# Reshaping a nanobody against a DUF1033 protein

The target, a DUF1033 domain-containing protein from Bacillales: MYMYKIIYMKADYEPWWQFDGWEEYIVSTKQFDTEQQFQMALNHLLAQFRNKYEFEAHKNERFYAFWSEDECEFCEACDDDAQIYHGIIVLTPEAITR

The starting binder, a 122-residue nanobody: QVQLQESGGGSVQAGGSLTLSCAASGYIDNIYRMGWFRQAPGKENEGVAAIDWANNHTTYADSVKGRFTISRDNAKDTVYLRMNSLKPEDTAIYYCASFSLLTRPGELYEYWGQGTQVTVSS

A model of the two together, with the target as the first chain:
């Protein structure tokens, strides 16, 4: 069963866009056997990110984005700087059944 | 408060083109991102294109790259989605969305248009 997952991604867009191809930007995926292990890991990760980044937004308790304005990368395709977002995607049995 | 008004949806045959418009009004000074999402029947909402409000950086879903162009008219606070080479798979309700920050560190506010139907027949 599952399938509590925490996906960390890093991209020039927030995770809730779910642009086709977003899986390319996954940095890590962690999987948990129990809700307790998952909740402890998620709470710890969110606390770390809240301490590290200037901004946070979340959507549907499923997507979190963290960023700081000084973290940008040059985007050659757009010939300009792009804001970098640290995205967290949460997958739980309850969220998936919708 | 931000209000978004969409226009430009409709029906077209495969290979055709449409341009969607989204006019933003109200308290728009704190918008940092706008873009388009779409929802096809039986599918989750997915991003189509986004534009950064400060520097006009654009991002696209892989499935629309090279066919769709998001752009902004600074004079009218309007965002456009020009859709070329349309495919039946592009059929969906398209939603304009904006994202604002009011304080730092701050609450993020999202605003959505009413949605406009795009139908591409084969």
């Amino acid at each position: 069963m599952y399938m509590y997952k925490i996906i960390y991604m890093k991209a020039d867009y927030e995770p809730w866009w779910q642009f086709d191809g977003w899986e390319e930007y996954i940095v890590s995926t962690k999987q948990f056997d129990t809700e307790q292990q998952f909740q402890m890991a998620l709470n710890h990760l969110l606390a770390q990110f809240r301490n590290k980044y200037e901004f946070e937004a979340h959507k549907n308790e499923r997507f979190y984005a963290f960023w700081s304005e000084d973290e940008c990368e040059f985007c050659e395709a757009c010939d300009d700087d792009a804001q970098i977002y640290h995205g967290i995607i949460v997958l739980t049995p309850e969220a998936i059944t919708r | 408060q931000v209000q978004l008004q969409e226009s430009g949806g409709g029906s077209v045959q495969a290979g055709g083109s449409l341009t969607l418009s989204c006019a933003a009004s109200g308290y728009i000074d704190n918008i940092y991102r706008m873009g388009w999402f779409r929802q096809a029947p039986g599918k989750e909402n997915e991003g189509v294109a986004a534009i950064d409000w400060a520097n006009n950086h654009t991002t696209y879903a892989d499935s629309v790259k090279g066919r769709f162009t998001i752009s902004r008219d600074n004079a009218k606070d309007t965002v456009y989605l020009r859709m070329n080479s349309l495919k039946p798979e592009d059929t969906a309700i398209y939603y304009c969305a904006s994202f604002s920050l009011l304080t730092r560190p701050g609450e993020l506010y999202e605003y959505w248009g009413q949605g406009t139907q795009v139908t591409v027949s084969s």

In the starting model, the binder's framework and CDR2 lay against the target's Trp17 and Phe19, CDR1 met its Glu14, and CDR3 reached across its Trp16 and Trp67 to the strand running from Phe55 to Lys59. Numbering is sequential along each chain and follows no antibody scheme. Every structure and every effect on binding described here came from computation, with nothing measured at the bench.

## CDR3 and CDR1 over the aromatic patch

The first mutant was L108I, in CDR3, where the leucine packed against the target's Trp16 and Ala57. With it in the binder, predicted affinity fell. Isoleucine lost Trp16 and only grazed Ala57, perhaps because branching near the backbone shortened its reach in this loop conformation.

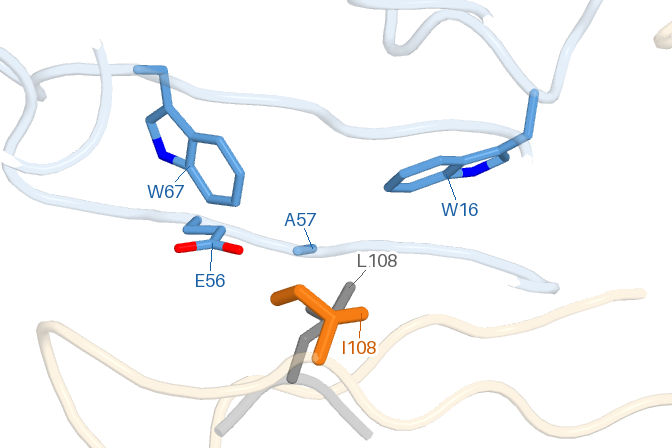
L108I, with the old side chain in gray, the new one in orange, and target Trp16, Glu56, Ala57 and Trp67 in blue. In every panel, a dashed line is a polar contact in that particular model; the description keeps to bonds found in a majority of the models.

Y32L replaced a CDR1 tyrosine that hydrogen-bonded to the target's Glu14 and packed on its Trp67. It probably improved binding, by the calculation, and was carried forward. Leucine itself only brushed Glu14, but binder Arg33, Ala50 and Phe99 gained packing on target Trp17, Phe19 and Lys59, respectively. I suspect that removing the ring let the surrounding surface settle closer.

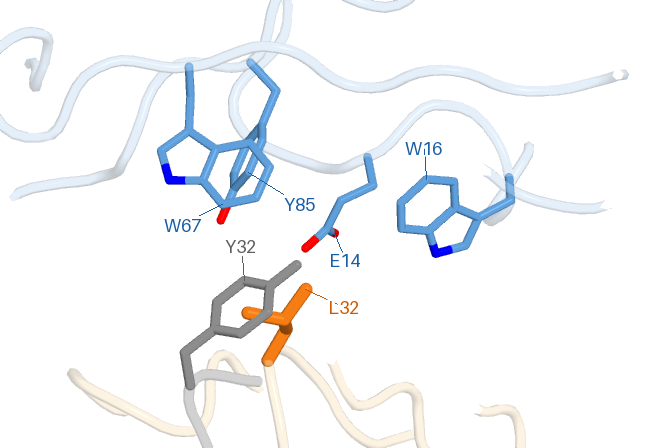
Y32L beside target Glu14, Trp16, Trp67 and Tyr85.

F99Y added a hydroxyl to the CDR3 ring lying against the target's Trp16, Trp17 and Lys59. Afterwards, the binder showed a large predicted loss in affinity relative to the best design so far. Tyrosine touched the same residues, so the contacts don't explain the drop; the hydroxyl may have been crowded or buried without a partner.

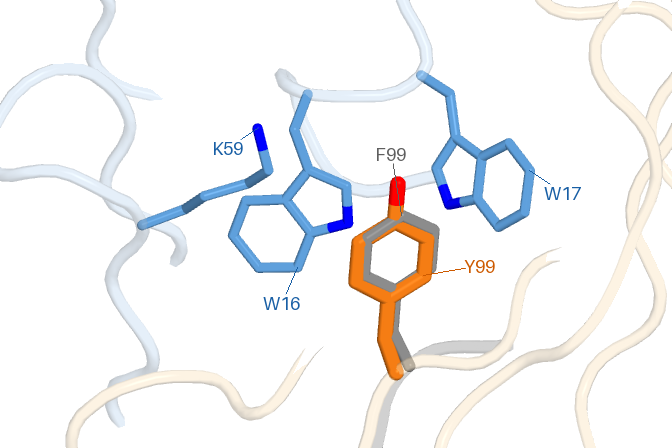
F99Y with target Trp16, Trp17 and Lys59.

## CDR3 along the target's strand

P105R replaced a CDR3 proline that rested on the target's Glu56. My read of the model was a probable gain in affinity, and the arginine joined Leu32 in the best design so far. It formed a salt bridge with target Glu56, hydrogen-bonded to the backbone of Arg50 and Tyr53, and packed against Arg50, Glu54 and Glu56. Binder Arg104 and Gly106 also gained backbone hydrogen bonds to that same Glu56, while Leu32 reached target Trp67. A long cation suits this acidic stretch, and losing the proline may have freed the loop to pair with the strand.

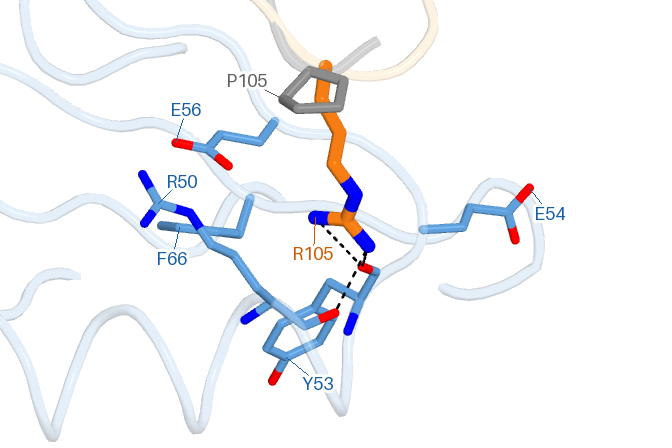
P105R among target Arg50, Tyr53, Glu54, Glu56 and Phe66.

Farther along CDR3, E110V removed a glutamate that packed on the target's Lys59 and formed a salt bridge with it. The substitution reduced predicted affinity. Valine made no lasting contact, and binder Gly106 lost its backbone hydrogen bond to target His58. The ion pair likely helped hold this end of the loop down.

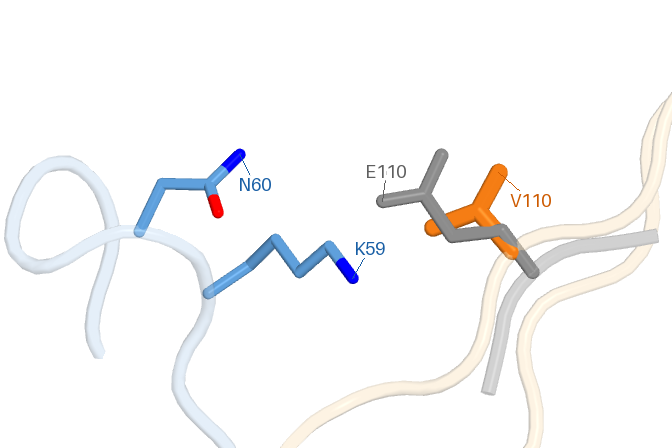
E110V near target Lys59 and Asn60.

L108T returned to the binder's Leu108, which by now packed on target Trp16 and Lys59 and paired backbone to backbone with His58. In the model it appeared neutral, and leucine stayed. Threonine kept Trp16 and the pairing, and exchanged the Lys59 packing for another hydrogen bond to the His58 backbone, plausibly an even trade.

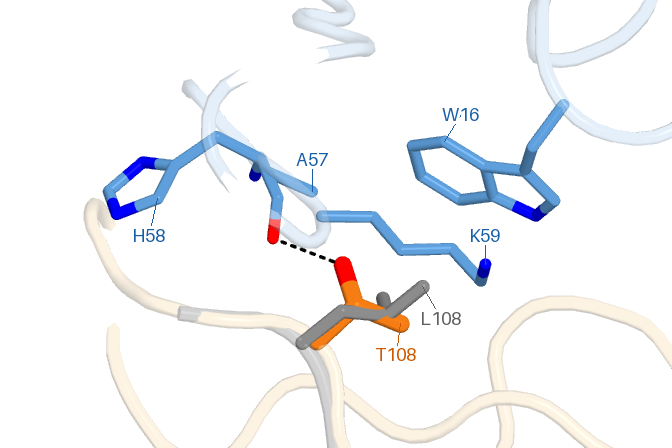
L108T with target Trp16, Ala57, His58 and Lys59.

## The surface facing Trp17

G35W put tryptophan at a CDR1 glycine that made only glancing contact with the target's Trp17. With that change, predicted affinity fell sharply. The complex could no longer be modelled with confidence, so any reason is a guess, but the new indole probably claimed the space Trp17 needed.

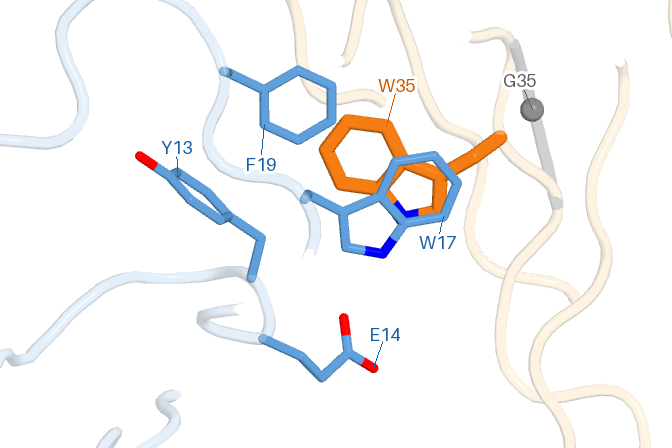
G35W laid onto the earlier design's pose, with target Tyr13, Glu14, Trp17 and Phe19.

R33S shortened a CDR1 arginine that formed a salt bridge with the target's Glu14, hydrogen-bonded to the Asp12 backbone and packed on Tyr13 and Trp17. It probably made no difference to computed binding and was not kept. Serine hydrogen-bonded to target Glu14 and Trp17, and binder Asp52 gained a bond to target Tyr85. These may have offset the losses, which included the backbone bond between binder Gly47 and target Trp17.

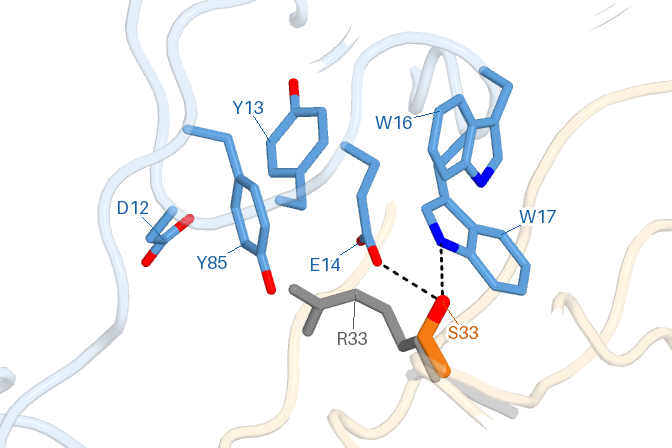
R33S with target Asp12, Tyr13, Glu14, Trp16, Trp17 and Tyr85.

G35V placed a small branched side chain on the binder's Gly35, at the edge of target Trp17. After this change, predicted affinity was far below that of the best design so far. Again no reliable binding arrangement emerged, suggesting that even valine was too big.

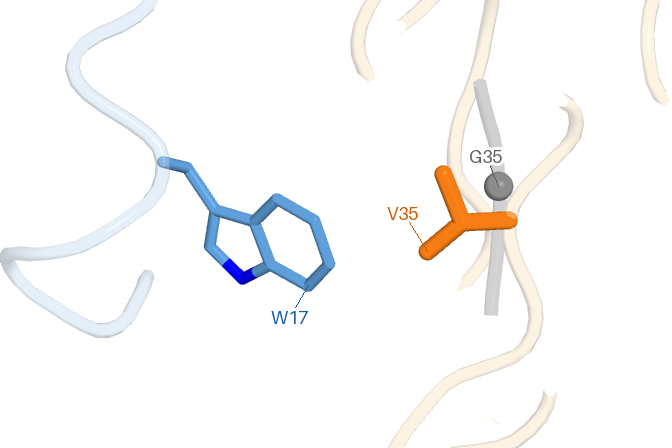
G35V beside target Trp17.

G35N offered a polar amide at the same lightly touching glycine. I read the prediction as a probable large loss. Asparagine did pack on target Trp17, but binder Gly47 lost its backbone bond to that residue, and binder Arg33 let go of target Asp12 and Tyr13. Taken together, the Gly35 mutants suggested that the missing side chain made room for the target's tryptophan.

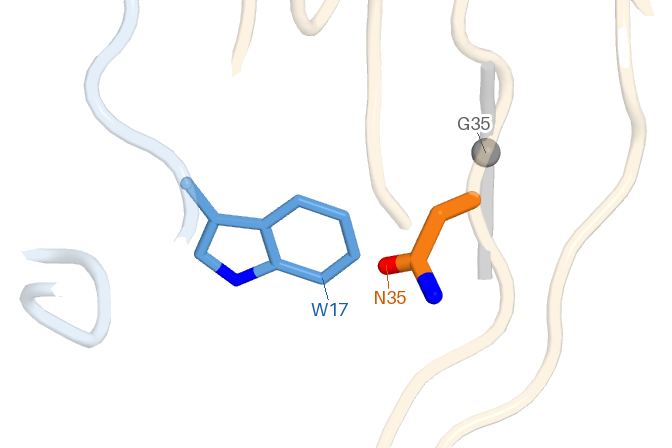
G35N beside target Trp17.

F99W enlarged the binder's Phe99, then packed against target Trp16 and Trp17. The substitution greatly reduced modelled affinity. Tryptophan kept both contacts and added Lys59, but binder Arg33 lost its bond to the target's Asp12 backbone, as though the larger ring had nudged its neighbors out of place.

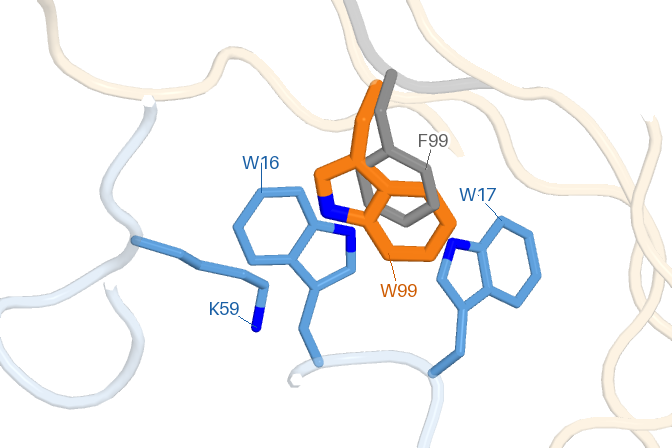
F99W with target Trp16, Trp17 and Lys59.

F99E swapped the same phenylalanine, on the same two tryptophans, for an acid. In the calculation it appeared to compromise binding severely. Glutamate packed on and hydrogen-bonded to both, but sat near the like charge of target Glu14. Elsewhere, binder Asn55 gained a bond to the target's Asp81 backbone, and binder Glu107 lost one to Asn60. With tyrosine and tryptophan also faring badly, this site seemed to need a fully nonpolar group of about phenylalanine's size.

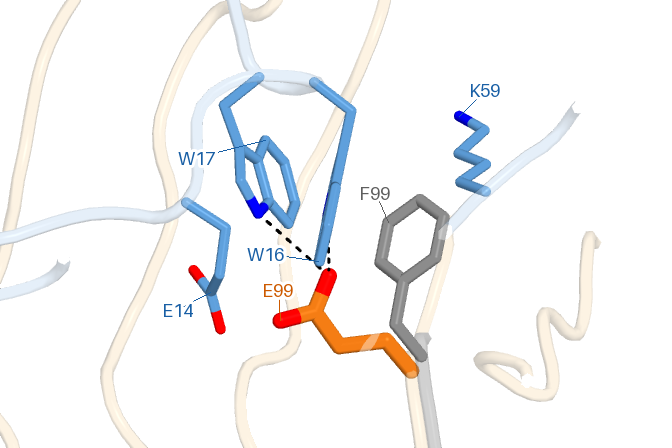
F99E with target Glu14, Trp16, Trp17 and Lys59.

## The rim of the aromatic patch

E107F replaced a CDR3 glutamate that packed on and hydrogen-bonded to the target's His58, and also bonded to the Asn60 backbone. With phenylalanine there, predicted affinity held, and the glutamate stayed. Only the His58 packing survived, so either the hydrogen bonds were worth little or the ring made up for them.

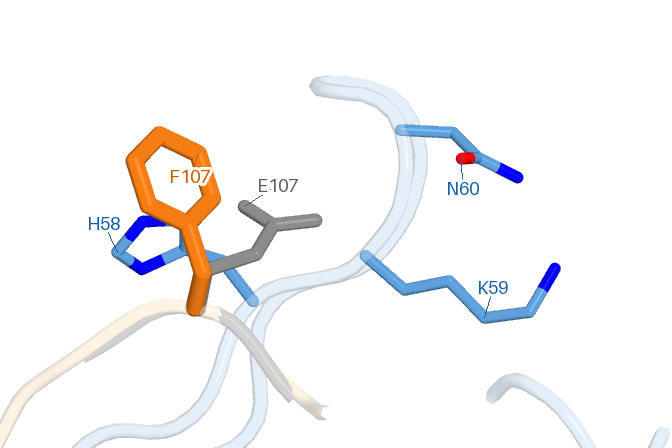
E107F with target His58, Lys59 and Asn60.

E110W put an indole in place of the binder glutamate paired with target Lys59. The model indicated that it probably impaired binding badly. Tryptophan packed on target Trp16 and Lys59, and binder Phe99 and Leu108 picked up target Glu14 and Ala57. But the salt bridge was gone, binder Leu32 left target Trp67, and Leu108 left Lys59. As with valine, a hydrophobic group apparently could not replace the charge.

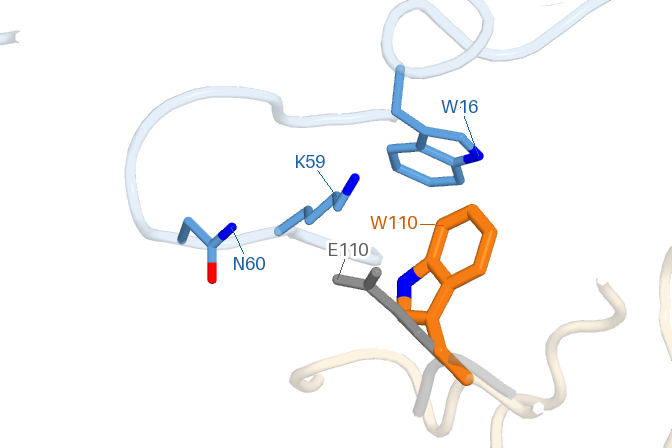
E110W with target Trp16, Lys59 and Asn60.

L32F restored a ring to CDR1 where leucine packed on the target's Trp67. The binder then showed a predicted loss in affinity against the best design so far. Phenylalanine merely skimmed target Glu14 and Trp16, while binder Arg33 lost target Tyr13 and Gly106 lost its bond to target His58. Leucine had now outdone both tyrosine and phenylalanine, which pointed to the ring itself as the problem.

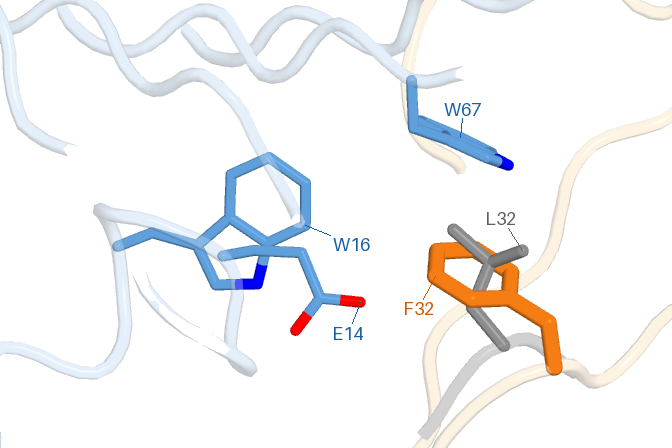
L32F with target Glu14, Trp16 and Trp67.

In CDR2, D52R reversed the charge of an aspartate that scarcely reached the target's Tyr85. My reading of the prediction was a probable gain, and this became the best design so far. Arginine hydrogen-bonded to Tyr85, although binder His57 lost its packing on target Ala82. The longer reach probably helped, and a positive charge may suit so acidic a target.

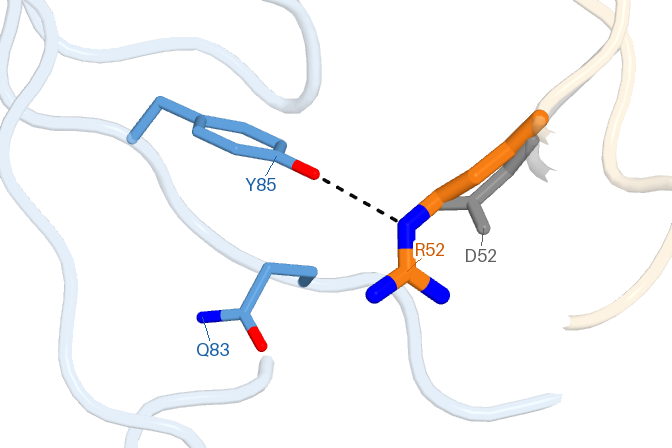
D52R with target Gln83 and Tyr85.

## The CDR3 loop from Glu54 to Lys59

R105K changed the binder arginine that bridged to target Glu56, bonded to the Arg50 and Tyr53 backbone and packed on Arg50, Glu54 and Glu56. The substitution was neutral for predicted affinity, so arginine remained. Lysine kept those backbone bonds and lay along target Glu54, Phe55 and Glu56, without the salt bridge; binder Arg104 also lost its bridge to Glu54. Reaching the backbone with a long cationic donor may have mattered more than either ion pair.

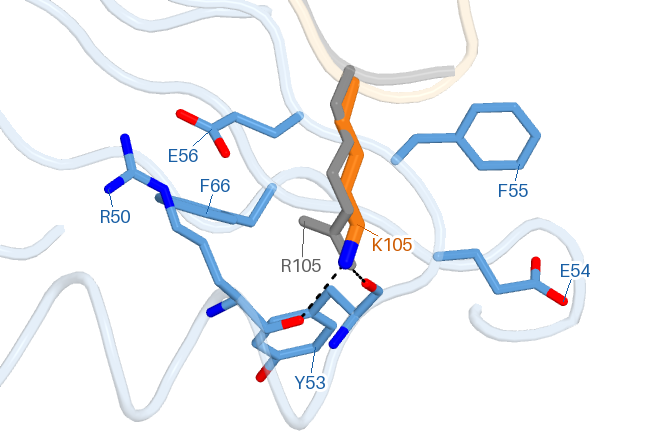
R105K among target Arg50, Tyr53, Glu54, Phe55, Glu56 and Phe66.

L108I came up again, with the binder's leucine now on target Trp16 and Lys59 and backbone-paired with His58. This time it appeared neutral in the model, and was not adopted. Isoleucine preserved all those contacts; binder Arg104 gained packing on target Glu54, and Leu32 lost target Trp67. The loop's added backbone bonds may have made it more forgiving than at the start.

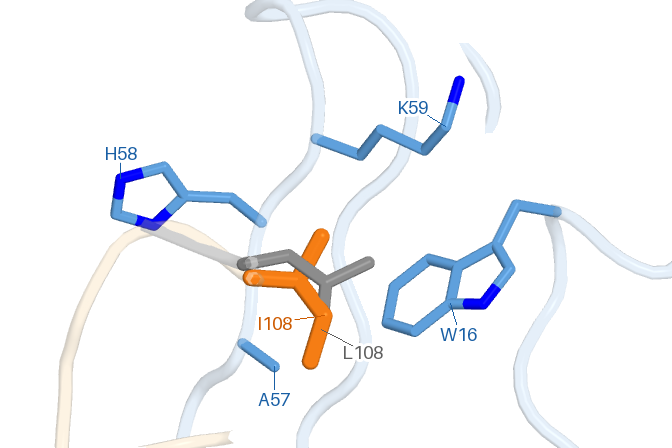
L108I with target Trp16, Ala57, His58 and Lys59.

R104N replaced a CDR3 arginine that formed a salt bridge with the target's Glu54, packed on Phe55 and paired with the Glu56 backbone. With asparagine in the binder, predicted affinity held, and arginine was retained. The packing and backbone pairing both survived, suggesting that the salt bridge contributed little.

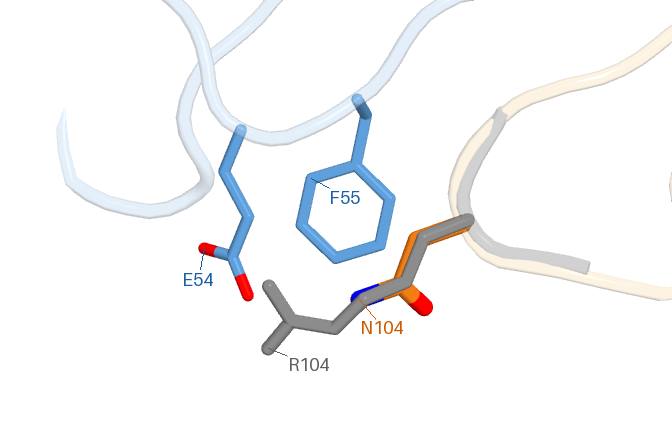
R104N with target Glu54 and Phe55.

## The whole interface

The best design overall carried Y32L/D52R/P105R. It had a confidently modelled interface and was predicted to bind far better than the starting nanobody.

Its sequence: QVQLQESGGGSVQAGGSLTLSCAASGYIDNILRMGWFRQAPGKENEGVAAIRWANNHTTYADSVKGRFTISRDNAKDTVYLRMNSLKPEDTAIYYCASFSLLTRRGELYEYWGQGTQVTVSS

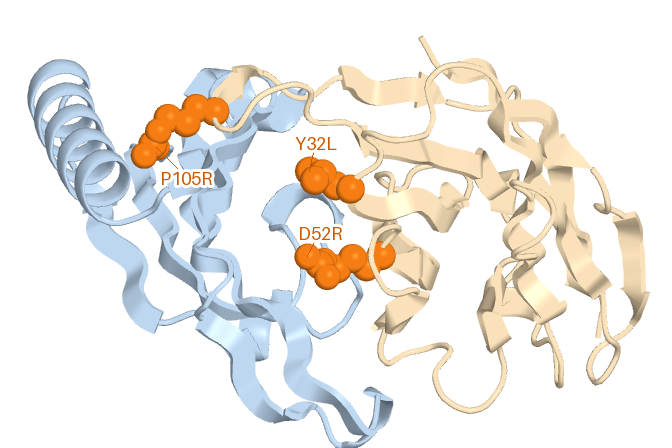
The final complex, with the target in pale blue, the binder in pale orange and the side chains that differ from the start as orange spheres.

The predictions favored a close, nonpolar fit around the target's Trp16 and Trp17, with phenylalanine at binder position 99 and glycine at 35. Binder Phe37, Gly47 and Ala50 completed the surface around Trp17, though they were never varied. Near the target's Trp67, binder position 32 did best with leucine.

Along the target's strand, the models favored CDR3 backbone pairing with Glu56 and His58, a long cation at binder position 105 reaching the backbone of target Arg50 and Tyr53, and glutamate at 110 facing target Lys59. In CDR2, they preferred arginine at 52, within reach of target Tyr85. Binder positions 33, 104 and 107 tolerated the replacements tried, as did 108 in the later designs.

The changes to avoid, on these predictions, were any side chain at binder position 35, extra bulk or polarity at 99, an aromatic ring at 32, and a hydrophobic residue in place of the acid at 110.